User: What surface does this minibinder cover on its target, a response regulator receiver domain-containing protein from Dyadobacter?

Target: MKIEKIIYIVEDDIDDMLLISEAVKSVDRDIKIISCENGAELIEKIELTPGDQPSLILLDMNMPKMNGMETLQYIRSSRCFDHIPVVMLSTTNDFTLIESAYRAGVNTFYTKPIHYQDLKSIARELTSFFINGQYQTTED

Starting binder: MSEEEREEILRAFREFLRRNEGRDPREVMIEFLRALKESGVIGAQELLRGLARIFPRYLAEKRRRQ

Folding the sequences together gives this model.
Amino acid sequence: MKIEKIIYIVEDDIDDMLLISEAVKSVDRDIKIISCENGAELIEKIELTPGDQPSLILLDMNMPKMNGMETLQYIRSSRCFDHIPVVMLSTTNDFTLIESAYRAGVNTFYTKPIHYQDLKSIARELTSFFINGQYQTTED
Amino acid sequence: MSEEEREEILRAFREFLRRNEGRDPREVMIEFLRALKESGVIGAQELLRGLARIFPRYLAEKRRRQ
Repeated sequence: MKIEKIIYIVEDDIDDMLLISEAVKSVDRDIKIISCENGAELIEKIELTPGDQPSLILLDMNMPKMNGMETLQYIRSSRCFDHIPVVMLSTTNDFTLIESAYRAGVNTFYTKPIHYQDLKSIARELTSFFINGQYQTTED
Repeated sequence: MSEEEREEILRAFREFLRRNEGRDPREVMIEFLRALKESGVIGAQELLRGLARIFPRYLAEKRRRQ
């Protein structure tokens, strides 16, 4: 139709990237997934390919070159991208790091689950709200 | 923590958001997280997931009213 829904997954761990991608596809096979290994690759792609604007960014906290916090800060400082929803996924339950993410402007933060069934449940929650749901309602 | 304790905390979070409706939602979230840390409620993965589910919905509701 006229709007393609695109999720950017920013994750340096190939096993996690594949599991997250599979979880999203299991919920909705029509969602386009663009994979990035770090924040620098994400920024390059969204700046060079304006036709592939993110509907949602799934952002890992710990990555080489440009980590998740640095990436979030860049996105929120850019007028072109500051409205894009960002959800962080991390292995940490450290409240100090979670607090820092919310202070920097993350939309929400999930701890990476151990079991794939929980990852699918998270993917369903994210797509239901951010892709197909209330977040996309811009009338105000 | 027990399921009962988790649900009680999540109910308190919803009430805390409601009572602080006039404030910056990020500062309200940070304040709640600090209170949890100070009370010794740390590392409960299902609690954090509950907060993660509630907060963006609250933000969307707040945007609609403005």

Reply: It covers a face running from target F95 and Y102, across the strand bearing T108 and Y110, to E125 and F129, mainly with its second and third helices. All structures and outcomes here are computed predictions, untested by experiment. Each mutant is compared with the parent, the best design so far.

User: Would G43N+F55Y tighten or loosen the grip on the target?

Reply: Tighten it, by prediction, so this becomes the parent. In the binder's loop, G43's backbone hydrogen bond to target N93 goes, and N43 finds no steady partner. In helix 3, Y55 keeps phenylalanine's contact with target Y102 while adding a hydroxyl. Elsewhere, binder R26 gains a hydrogen bond to the target's R103 backbone. That may help, but neither replacement can be credited alone.

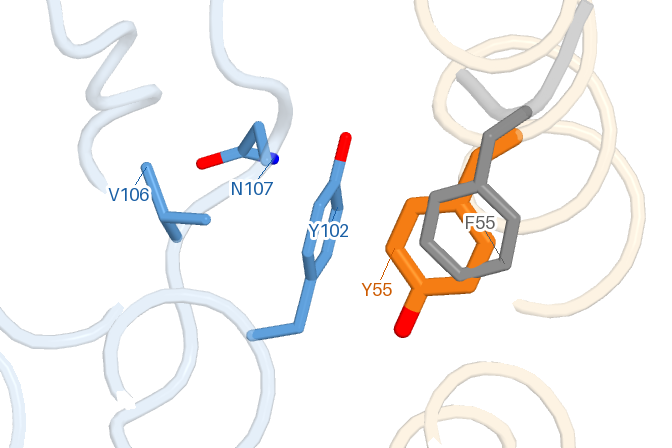
F55Y near target Y102, V106 and N107, with the old side chain gray, the new one orange and target residues blue. In every panel, a dashed line is a polar contact in that particular model; the text follows the consensus of the predictions, so the two can differ.

User: What is the expected affinity change for L48F+R49Q?

Reply: A decrease is expected, so the parent stays. In helix 3, F48 still lies against target F95 and I98. R49, however, had a salt bridge to target E125, a hydrogen bond to S121 and packing against Y110, whereas the shorter, neutral glutamine only grazes the surface. That loss is the likelier cause.

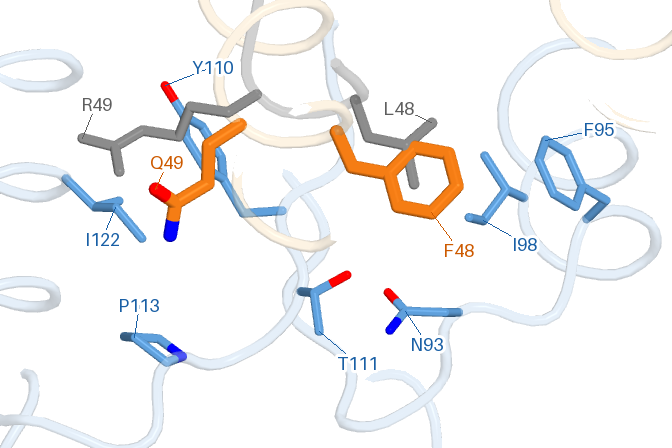
L48F+R49Q near target F95, I98, Y110 and I122.

User: Is M29K+R53M bad news for binding?

Reply: Yes, predicted binding suffers greatly, and the mutant has no reliable placement. In the parent, M29 on helix 2 rests against target Y102, and R53 on helix 3 pairs with target E125. The replacements plausibly put charge on a nonpolar contact and remove it where it has a partner.

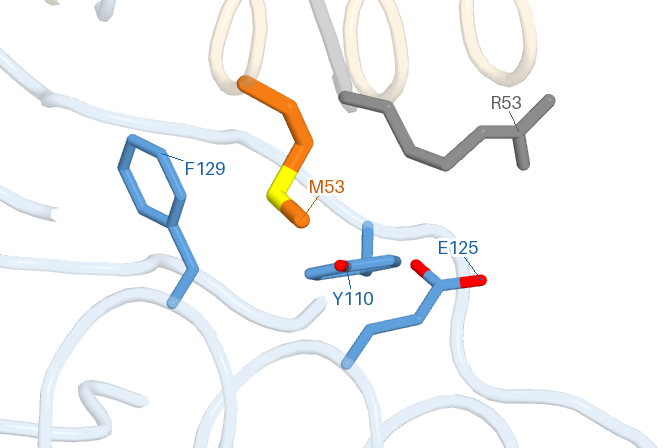
R53M near target Y110, E125 and F129.

User: Would R34K+P56W tighten or loosen the grip?

Reply: Loosen it sharply, the predictions say. Binder K34 preserves the salt bridge to target E99. In helix 3, W56 still meets target F129 and F130 but trades T108 for N107, and binder A52 loses its backbone hydrogen bond to T108. The bulky ring may push the helix off the strand.

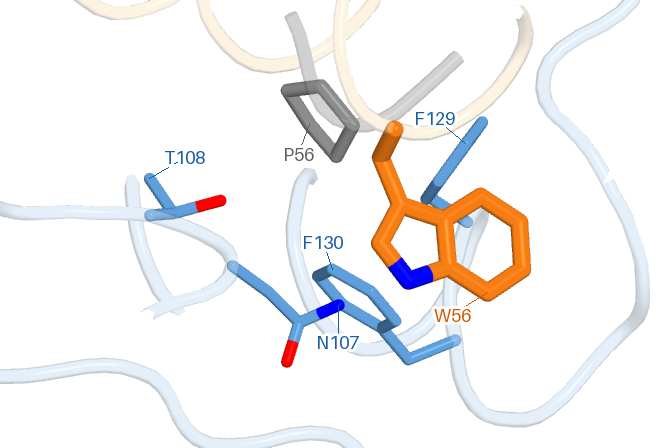
P56W near target N107, T108, F129 and F130.

User: What affinity change is expected for Q45E+L48Q?

Reply: None to speak of is predicted, and the parent stays. Binder E45 gives up glutamine's contact with target T111, and Q48 only brushes target N93 and I98, where leucine sat against F95 and I98. These contacts early in helix 3 seem dispensable.

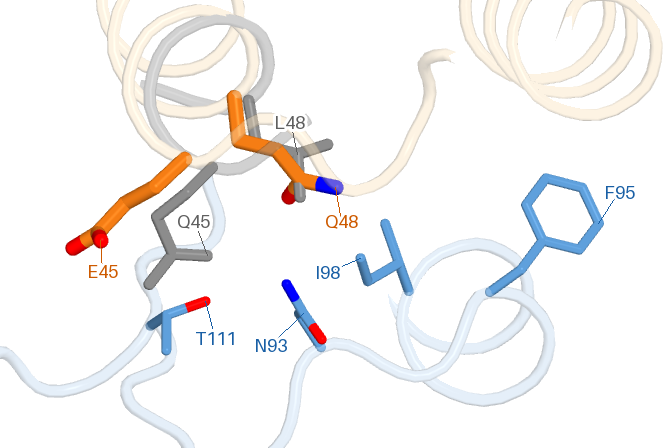
Q45E+L48Q near target N93, F95, I98 and T111.

User: Is L36N+Y55D bad news for binding?

Reply: Yes, modelled binding falls steeply, with no trustworthy bound arrangement. Binder L36 only skims target F95 in the parent, while Y55 leans on target Y102. Both replacements are polar, and exchanging an aromatic ring for a short, charged aspartate is probably costly beside Y102.

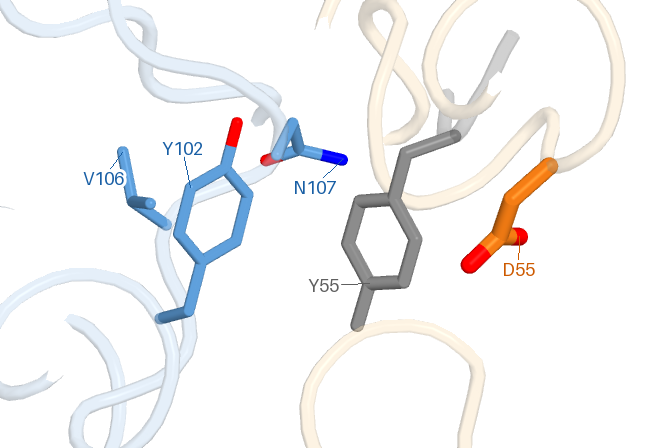
Y55D, overlaid on the parent's pose, near target Y102, V106 and N107.

User: Would K37E+A60V tighten or loosen the hold?

Reply: Loosen it greatly, by prediction, leaving the new contacts uncertain. The parent's K37 lies against target F95, and its A60 lightly touches target F129 and Y135. Glutamate offers less hydrocarbon than lysine, and branched valine suits helices less than alanine, so either could be responsible.

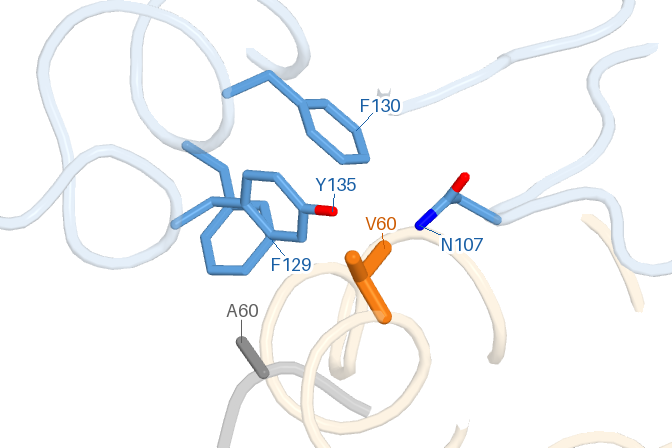
A60V, overlaid on the parent's pose, near target F129, F130 and Y135.

User: How is affinity expected to change with Q45W+R57I?

Reply: A large decrease is predicted, with no dependable docking. In the parent's helix 3, Q45 contacts target T111 and R57 contacts target F129. Tryptophan may be too bulky, and isoleucine may lack arginine's reach.

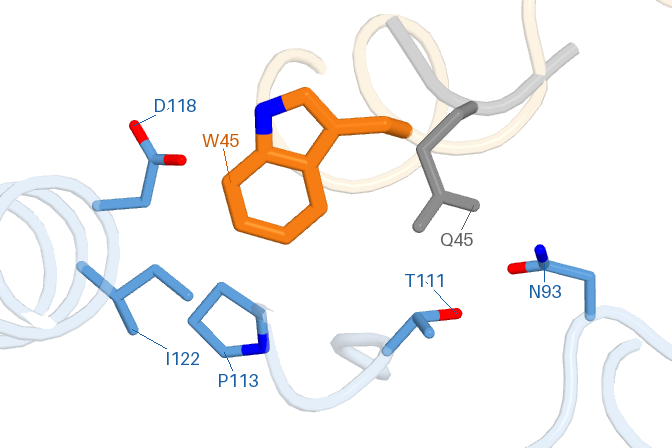
Q45W near target N93, T111 and P113.

User: Is K37N+A52I bad news for binding?

Reply: Yes, computed binding suffers badly. Binder N37 still touches target F95. In helix 3, I52 presses against target T108 and Y110, but alanine's backbone hydrogen bond to T108 disappears. A branched, nonpolar side chain may hold the helix too far from this strand.

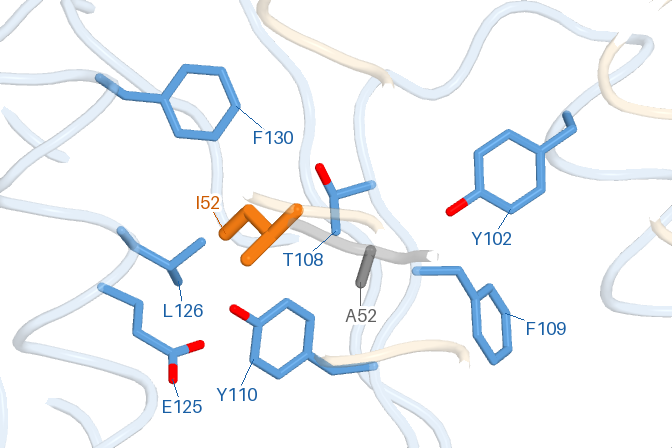
A52I near target T108, F109 and Y110.

User: Would K37Y+R64H tighten or loosen the grip?

Reply: Loosen it a great deal, in the prediction. The parent's K37 meets target F95, and its R64, near the end of helix 3, hydrogen-bonds to the target's Q134 backbone. Histidine may be too short for that bond, but the mutant cannot be placed reliably, so the cause remains open.

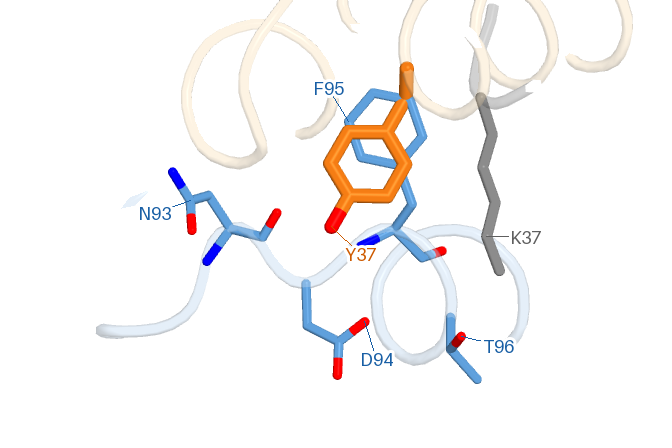
K37Y, overlaid on the parent's pose, near target N93, F95 and T96.

User: What is the expected affinity change for R26N+R57P?

Reply: A large predicted decrease. In helix 2, N26 hydrogen-bonds to the target backbone at Y102 and V106 instead of R103, and removes a positive charge near target R76. P57 keeps little of arginine's contact with target F129, and binder A52 and P56 both lose contacts with T108. A second consecutive proline probably distorts helix 3.

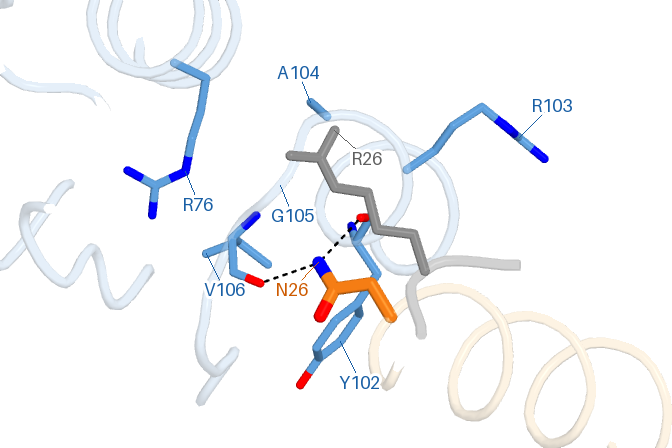
R26N near target R76, Y102, R103 and V106.

User: Is Y55F+R63F bad news for binding?

Reply: Yes, predicted binding drops heavily. Binder F55 still rests on target Y102, while F63 has no steady partner where arginine grazed target Y135. Binder R26 also loses its bond to the target's R103 backbone. These modest changes do not explain so large a drop.

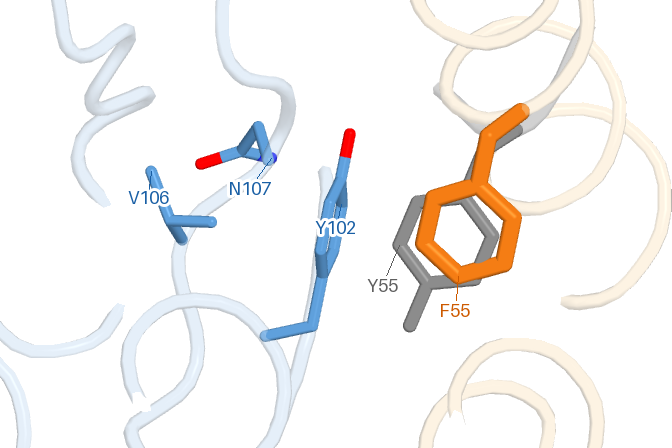
Y55F near target Y102, V106 and N107.

User: Would R26M+Q45L tighten or loosen the hold?

Reply: Loosen it severely, as modelled, with no clear bound position. Methionine's side chain cannot reproduce binder R26's hydrogen bond to the target backbone, and leucine puts a nonpolar group where Q45 met target T111. Lost polarity at either site could matter.

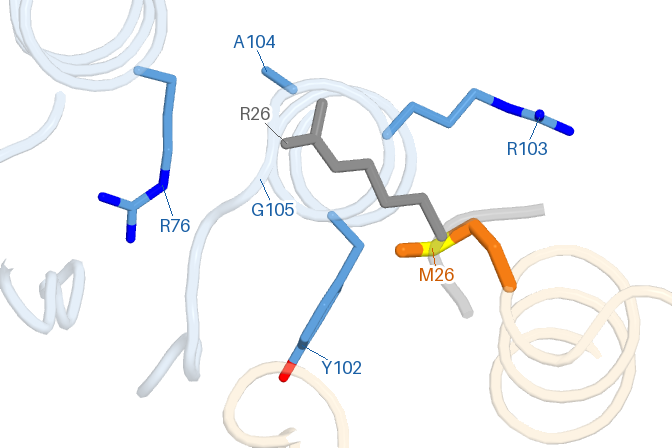
R26M near target R76, R103 and G105.

User: What affinity change is expected for I30R+Q45A?

Reply: A decrease is predicted. In helix 2, I30 lies against target E99 and R103. Arginine keeps the E99 contact but brings its positive charge close to R103, which probably repels it. Binder A45 also loses glutamine's contact with target T111, though Q45E+L48Q tolerates that loss.

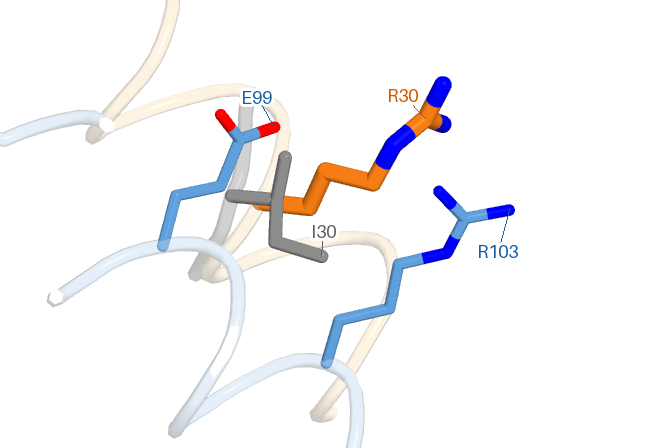
I30R near target E99 and R103.

User: Is A52N+P56L bad news for binding?

Reply: No, good news: predicted binding rises, and this becomes the parent. Binder N52 stays against target Y110 and hydrogen-bonds to the F109 backbone, replacing alanine's backbone bond to T108. Binder L56 keeps target T108, F129 and F130 and adds Y135. Binder I30, L33 and V41 also gain packing, although Y55 leaves target Y102. An amide plausibly suits the strand's backbone, while leucine fills the aromatic patch and removes a proline from helix 3, but their contributions cannot be separated.

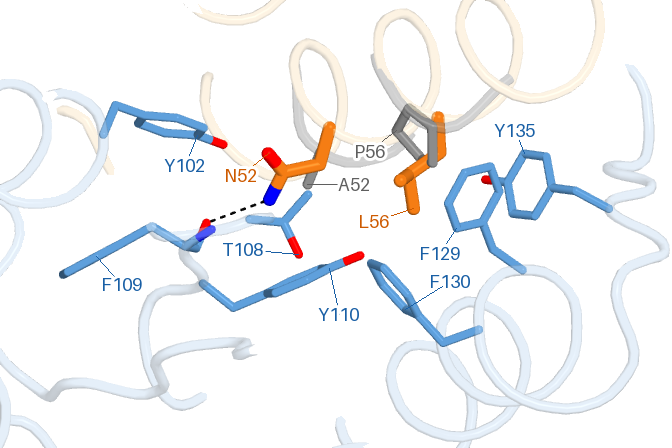
A52N+P56L, with the earlier binder overlaid on the mutant's pose, near target F109, Y110, F129, F130 and Y135.

User: Would L56V+R63Y tighten or loosen the grip?

Reply: Loosen it greatly, by prediction. The binder's smaller V56 keeps target T108 and F129 but no longer reaches F130 or Y135. In this parent, R63 hydrogen-bonds to the target's F129 backbone and lies against F129 and G133, whereas tyrosine merely brushes Q134. Both losses probably weaken this end of the interface.

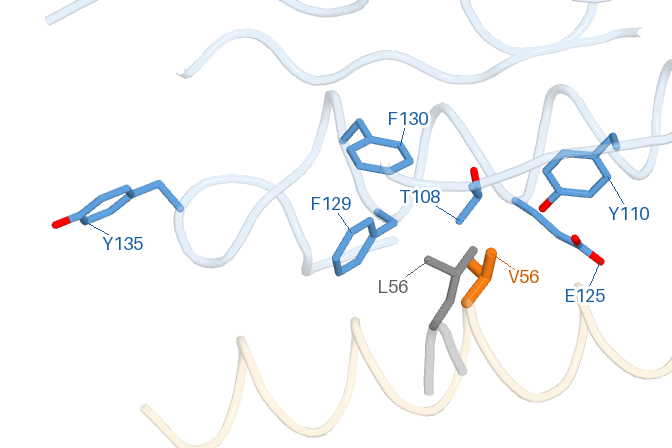
L56V near target T108, F129, F130 and Y135.

User: What is the expected affinity change for N43D+R57P?

Reply: A decrease is expected. In the binder's loop, D43 loses the hydrogen bond to target N93, as does the neighboring A44 backbone. Binder P57 gives up arginine's packing against target Y135 and its salt bridge to E139. Proline may also bend the helix, since binder L56 loses Y135 too.

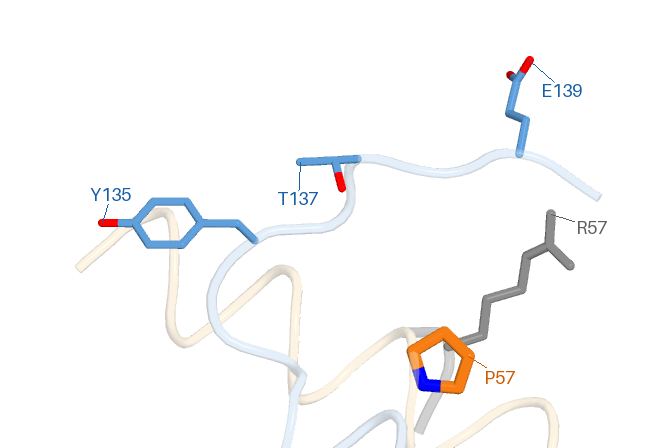
R57P near target Y135, T137 and E139.

User: Which design is best overall?

Reply: The one carrying G43N+A52N+F55Y+P56L, which has a confidently modelled interface and is predicted to bind far better than the start.

Final binder: MSEEEREEILRAFREFLRRNEGRDPREVMIEFLRALKESGVINAQELLRGLNRIYLRYLAEKRRRQ

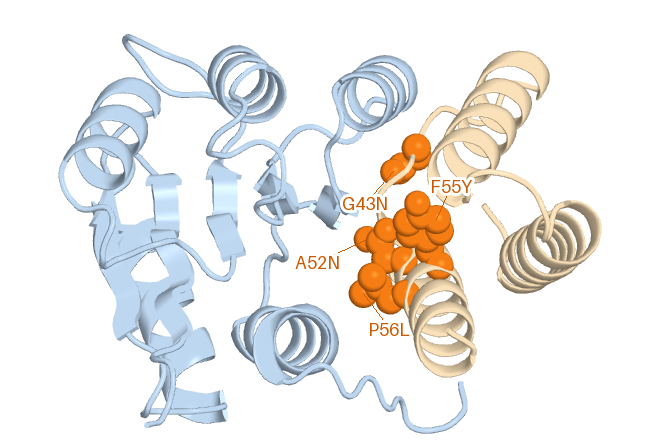
The final complex, with the target pale blue, the binder pale orange and side chains that differ from the start as orange spheres.

User: What does this target want from a binder?

Reply: The predictions favor nonpolar cover for two aromatic patches, with polar anchors between and around them. Because replacements come in pairs, single-position preferences are inferences.

Binder M29, I30, L33, L36 and V41 cover the patch formed by target F95, I98 and Y102. At the other patch, target F129, F130 and Y135, the favored design has leucine at binder position 56, where tryptophan seems too large and valine too small. Between them, binder N52 bonds to the strand's backbone and Y55 rests on target T108, while the loop at N43 and A44 holds target N93.

Long, positive side chains appear to suit binder positions 34, 49, 53 and 57, which pair with target E99, E125 and E139. Binder R26 and R63 add hydrogen bonds to the target backbone.

The predictions argue against removing the arginines that face target E125, and against binders with positive charge at 29 or 30, isoleucine at 52, aspartate at 55 or proline at 57.